The starting design is a helical minibinder of 83 residues, and its target is a PRD domain-containing protein from Anaerostipes hadrus. How the two sit together is unclear at the outset, because the prediction does not settle on a convincing arrangement.

Target sequence: MNQITELINTVLQIVRIHFKIDLNEESISYERFLTHLKFFAARVFDHMEYKDTMQEIYKVMVEQNENAFSGVKKIAEYIKKQYNYKLTIDEQLYLLIHIKRILDEQTK

Starting design: SLRRKVERAFEVLFEKAEKLPSEDARRIKRRLEPLRGKFERQARRGDDDDEFSRRILMDAADDMQELLDLIRDLEREERRRRQ

Folding the sequences together gives this model.
């Protein structure tokens, strides 16, 4: 079993369960989320430390999107526990943006 | 201000690109320049409170994240070649 695939599937399941939604796998938002999850997962297993770039943008986005951020926290907890990897601020911002877009589509 | 924060993020990305080998740096900068221009047009056109703080920020962050991922992949390749 591919670890990247397991991580991606678990992250998607966390989103489904935490927000109590069905993910529309035919939507553009889902396709973009999945594409970026593949790059994100590869970086988790790379275990390289990266300097955060978008810290100021992150702070504003978290303050404006606390519900979506609650899902980001669940994902961060899973990845830390399962892979001993602490998500960077840039990685958390990435997740926040895409989860927010998915949630916005569900409430239309 | 939010505009200044985004401009600062672009500056950091250009700085990271400059540390790459010259061909890689050129590849990244070619993609960064249009994104900065797109952000500047959106910031000039929109109402600062609503459009700037929500849609413009999300679009800019998403665009910059894509290039940051590429920069980090290239940095990893360069580090591996040096070992």
């Amino acid at each position: 079993m591919n670890q990247i695939t397991e991580l991606i599937n678990t992250v998607l399941q966390i989103v489904r369960i935490h927000f109590k939604i069905d993910l529309n796998e035919e939507s553009i938002s889902y396709e973009r989320f999945l594409t970026h999850l593949k790059f994100f997962a590869a970086r988790v297993f790379d275990h390289m430390e990266y300097k955060d770039t978008m810290q100021e943008i992150y702070k504003v986005m978290v303050e404006q999107n606390e519900n979506a951020f609650s899902g980001v926290k669940k994902i961060a907890e899973y990845i830390k526990k399962q892979y001993n990897y602490k998500l960077t601020i840039d990685e958390q911002l990435y997740l926040l943006i895409h989860i927010k877009r998915i949630l916005d589509e569900q409430t239309k | 201000s939010l505009r200044r924060k985004v401009e600062r993020a672009f500056e950091v990305l250009f700085e990271k690109a400059e540390k790459l080998p010259s061909e890689d740096a050129r590849r990244i900068k070619r993609r960064l320049e249009p994104l900065r221009g797109k952000f500047e047009r959106q910031a000039r056109r929109g109402d600062d409170d609503d459009e700037f703080s929500r849609r413009i920020l999300m679009d800019a962050a998403d665009d910059m994240q894509e290039l940051l991922d590429l920069i980090r992949d290239l940095e990893r390749e360069e580090r591996r070649r040096r070992q």

Every structure and every change in binding described here is computed, not measured. Mutations are always in the binder, and each mutant is compared with the parent sequence, meaning the best design up to that point.

What does K5M do to affinity for the target?

Result: It lowers the predicted affinity. The mutation trades a positively charged lysine in the binder's first helix for a flexible, nonpolar methionine. Neither version docks convincingly, so no particular contact can be blamed.

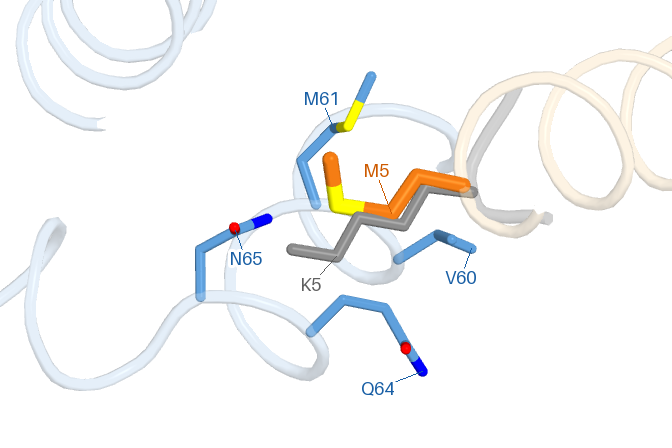
K5M near the target's Val60, Met61, Gln64 and Asn65, with the old binder laid onto the new pose, the old side chain in gray, the new one in orange and target residues in blue. Here and below, any dashes link polar atoms that lie close in one sampled model; the text counts only contacts that most of the models share.

What happens to binding when K5I+A9L is introduced?

Result: Predicted binding decreases. These positions lie about one turn apart on the first helix, so isoleucine and leucine form a greasy patch on one face. Such a patch can help when it meets a matching surface, but this mutant finds no dependable fit.

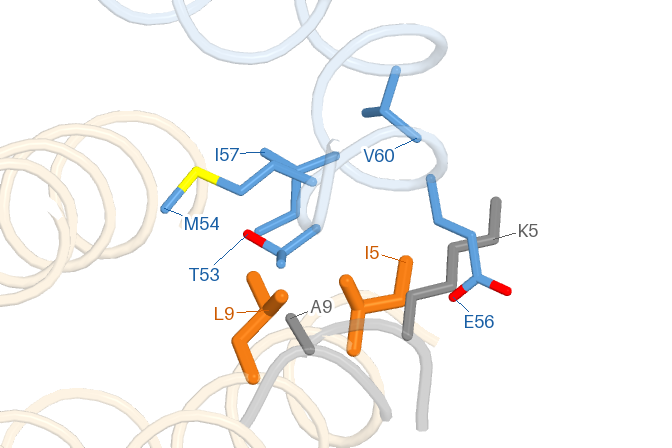
K5I+A9L beside the target's Thr53, Met54, Glu56, Ile57 and Val60.

How does A61E fare against the target, compared with the parent sequence?

Result: It fares worse in the model. A small alanine in the binder's third helix becomes a longer, negatively charged glutamate. That charge would be costly to bury without a partner, though the placement is too uncertain to say whether this is the cause.

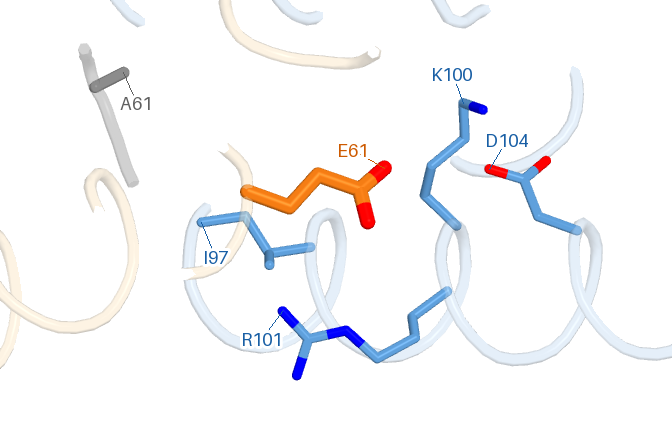
A61E, with the old binder laid onto the new pose, near the target's Ile97, Lys100, Arg101 and Asp104.

Is K5R+E75I deleterious to binding?

Result: Yes, it is predicted to be. Arginine keeps the positive charge in the first helix, while isoleucine replaces an acid in the third. The binder still has no clear place on the target, and the effects of the two mutations cannot be separated.

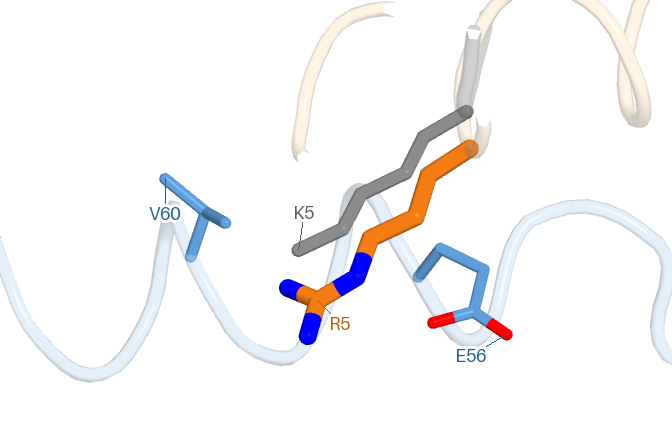
K5R with the target's Glu56 and Val60.

What does E66A do to affinity?

Result: The computed affinity drops. Alanine suits a helix well, but this swap strips a charge and most of a side chain from the third helix. With docking unresolved before and after, there are no reliable contacts to explain the drop.

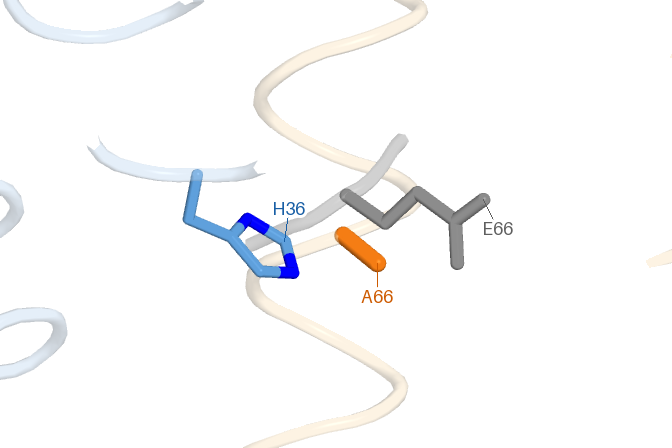
E66A near the target's His36.

What happens to binding with K5E+E75K?

Result: Modelled binding decreases. The first helix has a positive charge turned negative and the third has the reverse, which preserves the net charge while redistributing it. No well-defined complex emerges.

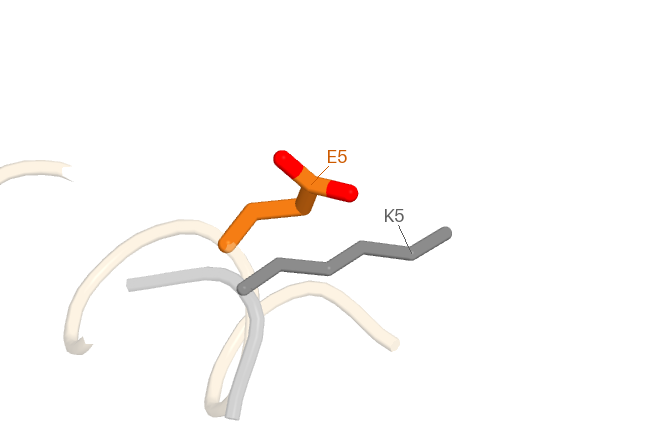
K5E, with the old binder laid onto the new pose and no target residue close enough to draw.

How does K5N+Q65R compare with the parent sequence?

Result: It is predicted to fare worse. Asparagine is shorter than lysine and less comfortable in a helix, and arginine adds length and charge to the third helix. The binding mode remains uncertain. Every mutant that replaces Lys5 has lost ground so far, although only K5M tests that position alone.

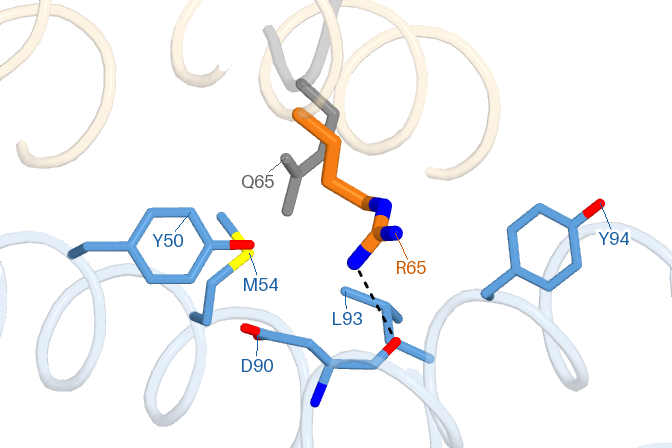
Q65R, with the old binder laid onto the new pose, near the target's Tyr50, Met54, Asp90, Leu93 and Tyr94.

Is L68K deleterious to binding?

Result: Yes, according to the prediction. A hydrophobic leucine in the third helix gives way to a charged lysine. Losing nonpolar surface could hurt either the binder's own packing or its fit to the target, and without a trustworthy complex both remain guesses.

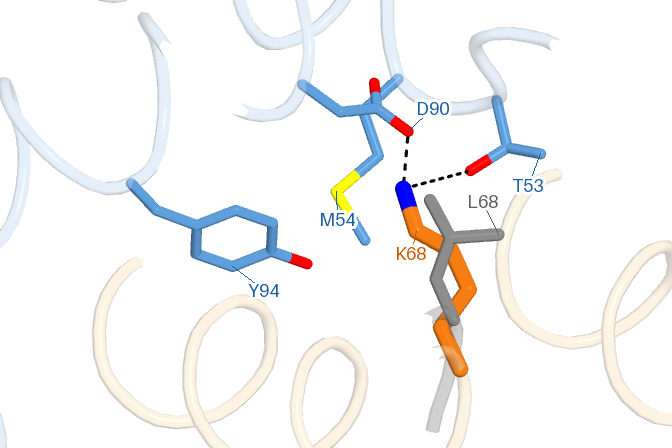
L68K with the target's Thr53, Met54, Asp90 and Tyr94.

What does V6L+R72Y do to affinity?

Result: It leaves the predicted affinity about unchanged. Leucine slightly enlarges a nonpolar side chain in the first helix, and tyrosine replaces a charge with an aromatic ring in the third. The binder remains without a settled position, so the tie says little about either site. The parent sequence is kept.

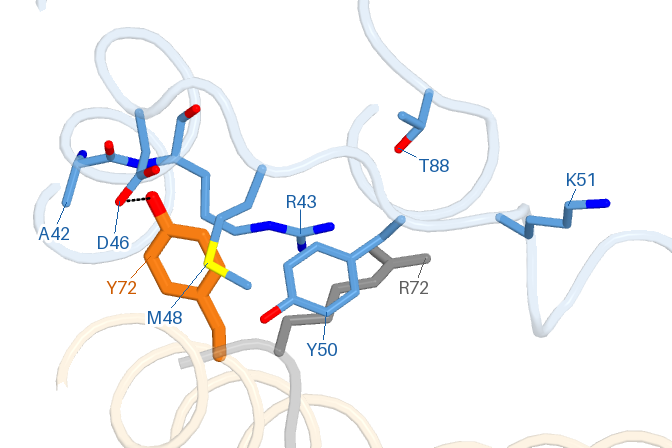
R72Y among target residues including Arg43, Asp46, Met48, Tyr50 and Lys51.

What happens to binding when M64I goes in?

Result: Binding is expected to decrease. Both side chains are hydrophobic, but isoleucine branches close to the backbone and is less adaptable than methionine. Shape may therefore matter at this spot on the third helix, though there is no firm interface to check that against.

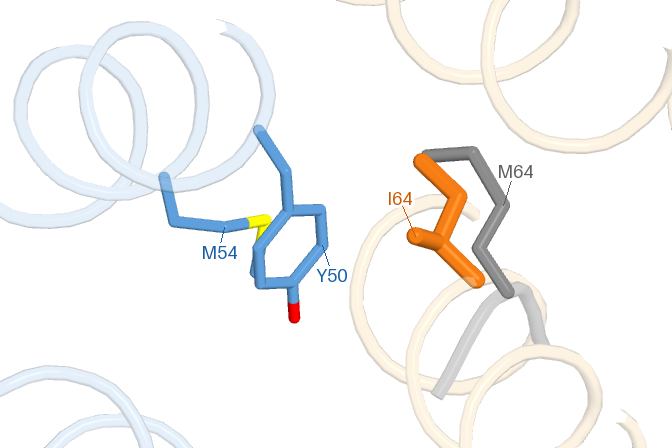
M64I, with the old binder laid onto the new pose, near the target's Tyr50 and Met54.

How does K5R+A61E fare against the target?

Result: It fares worse than the parent sequence in the calculation. Pairing the third-helix glutamate with a conservative change in the first helix does not rescue it. This agrees with the result for A61E alone, and again the docking is too doubtful to supply a reason.

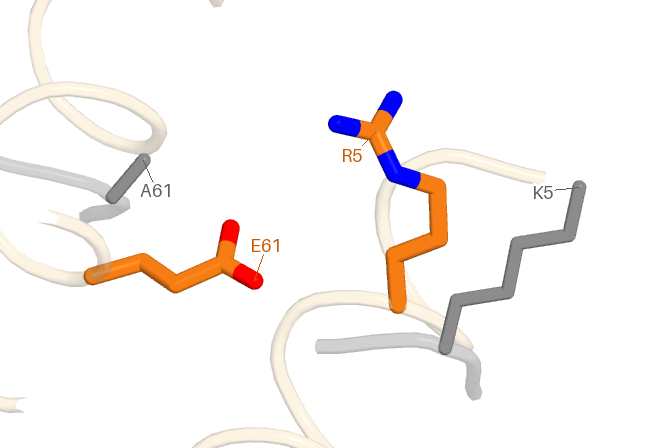
K5R+A61E, with the old binder laid onto the new pose and no target residue within drawing range.

Is M58F deleterious to binding?

Result: No, it is predicted to be advantageous, and the binder now takes up a well-defined position. The original Met58, in the third helix, had no contacts that could be trusted. Phe58 nestles against the target's Met61, Ile97, Lys100 and Arg101.

Those target residues offer plenty of nonpolar surface, since even lysine and arginine have long hydrocarbon stems below their charged tips. A broad, rigid ring plausibly fills this site better than a flexible methionine and gives the binder an anchor. M58F is carried forward as the new parent sequence.

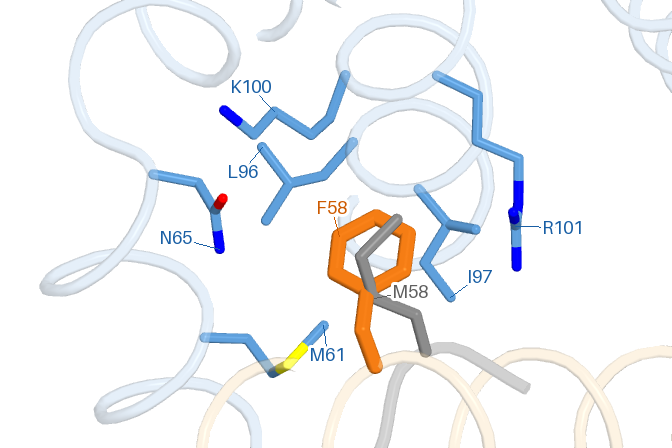
M58F with target residues including Met61, Ile97, Lys100 and Arg101.

What does A9T+D69F do to affinity?

Result: It raises the predicted affinity by a large margin. In the binder's first helix, Ala9 only grazed the target's Thr53, whereas Thr9 rests against the target's Met54 and Ile57. In the third helix, Asp69 made a hydrogen bond to the target's His36 and a salt bridge with its Arg43. Phe69 gives those up and lies against the target's Arg43, Asp90 and Tyr94.

Threonine's extra bulk seems to reach a hydrophobic patch that alanine missed. The phenylalanine ring can cover tyrosine and the flat end of arginine, which may be worth more than polar bonds that compete with water. Because the mutations arrive together, neither can take the credit alone.

The wider interface shifts too. The binder's Val6 now touches the target's Ile57, its Arg8 forms a salt bridge with the target's Glu56, and its Arg72 gains a backbone hydrogen bond with the target's Tyr50. Meanwhile, the binder's Asp62 loses a salt bridge with the target's Arg32, and Arg72 stops packing against the target's Asp90. Both mutations join M58F in the parent sequence.

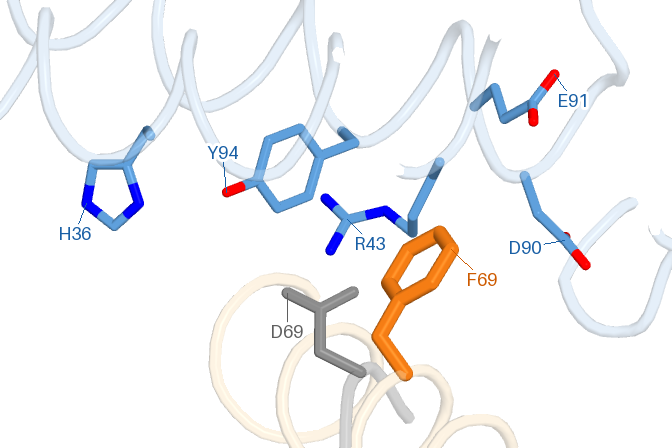
D69F with the target's His36, Arg43, Asp90, Glu91 and Tyr94.

What happens to binding if R44A is added?

Result: Predicted binding stays about where it was. Position 44 is in the binder's second helix, and neither arginine nor alanine makes lasting contact with the target, which probably explains the indifference. Elsewhere, the binder's Lys5 slips off the target's Val60 at no clear cost. The mutation is not kept.

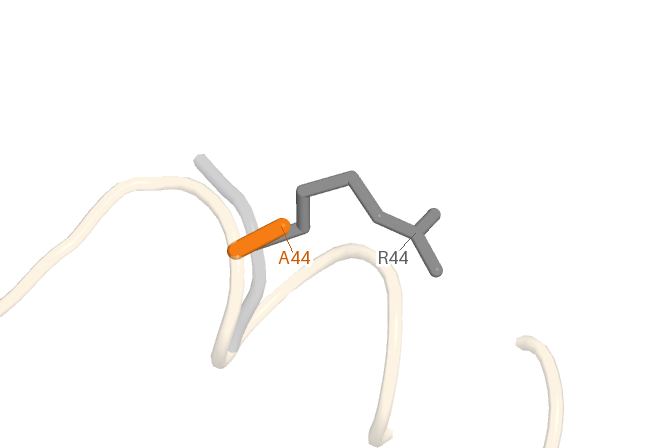
R44A, with no target residue near enough to be shown.

How does E15G+R54Q fare compared with the parent sequence?

Result: It fares about equally in the model. Position 15, in the first helix, has no persistent target contact as either glutamate or glycine. In the third helix, Gln54 leans on the target's Gln64 just as Arg54 did, suggesting that this contact does not need a positive charge.

The binder's Val12 loses touch with the target's Thr53, and its Arg79 with the target's Met48, without an evident penalty. The parent sequence stays as it is.

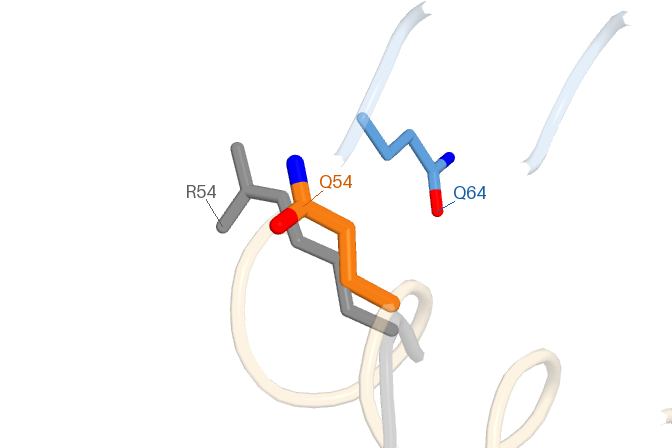
R54Q beside the target's Gln64.

Is L13I+Q65A deleterious to binding?

Result: Yes, the prediction is for weaker binding. Position 13, in the first helix, only brushes the target's Thr53 as either leucine or isoleucine. The visible change is in the third helix, where Gln65 lay against the target's Met54, Tyr94 and Ile97 and hydrogen bonded to its His98. Ala65 keeps only the Tyr94 contact.

The first helix also shifts, with Lys5 leaving the target's Val60, and both Val6 and Thr9 leaving the target's Ile57. New contacts from the binder's Arg8, Thr9 and Asp62, to the target's Glu56, Thr53 and Arg32 respectively, evidently do not compensate. Shortening Gln65 is the likelier cause, although L13I could contribute by altering how the helices pack. Neither mutation is kept.

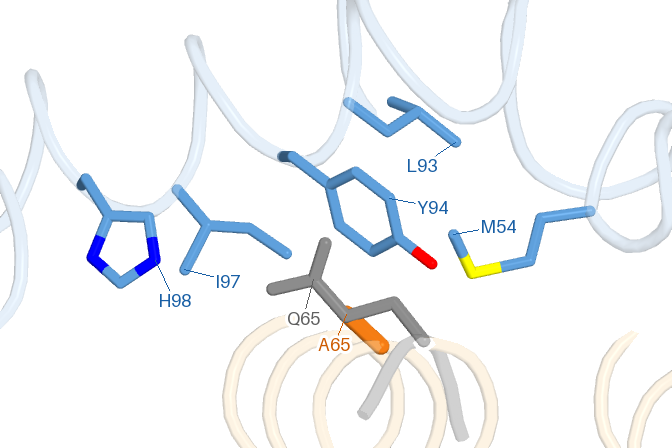
Q65A with the target's Met54, Leu93, Tyr94, Ile97 and His98.

The best design overall is A9T+M58F+D69F. It is predicted to bind far better than the starting design, through a confidently modelled interface built from its first and third helices.

Final design: SLRRKVERTFEVLFEKAEKLPSEDARRIKRRLEPLRGKFERQARRGDDDDEFSRRILFDAADDMQELLFLIRDLEREERRRRQ

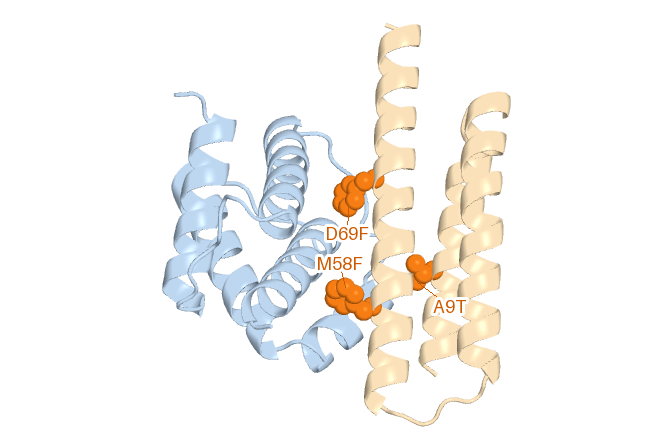
The whole final complex, with the target in pale blue, the binder in pale orange and the side chains that differ from the start as orange spheres.

So what does this target want from a binder? The predictions favor a third helix with aromatic rings at positions 58 and 69. The best-isolated evidence is for Phe58, against the target's Met61, Ile97, Lys100 and Arg101. Phe69, against the target's Arg43, Asp90 and Tyr94, is favored together with a modestly sized Thr9 against the target's Met54 and Ile57.

Around these, the modelled interface is largely nonpolar. The binder's Leu2, Val6, Leu57, Ala61, Met64 and Leu68 cover the target's Met54, Ile57, Val60 and Met61. Position 65 appears to need a side chain like glutamine, long enough to pack and polar enough to bond with the target's His98. Complementary charges complete the fit, with the binder's Arg8, Arg72 and Arg76 meeting the target's Glu56, Asp90 and Asp46 respectively, and the binder's Asp62 meeting the target's Arg101.

The predictions argue against glutamate at binder position 61, isoleucine at 64, alanine at 66, lysine at 68 and the replacements tried for Lys5, though all were tested before the binder had a settled position and most Lys5 changes came with a second mutation. Trimming Gln65 also looks risky. Positions 15, 44 and 54 appear tolerant, but the changes tried there bring no predicted gain.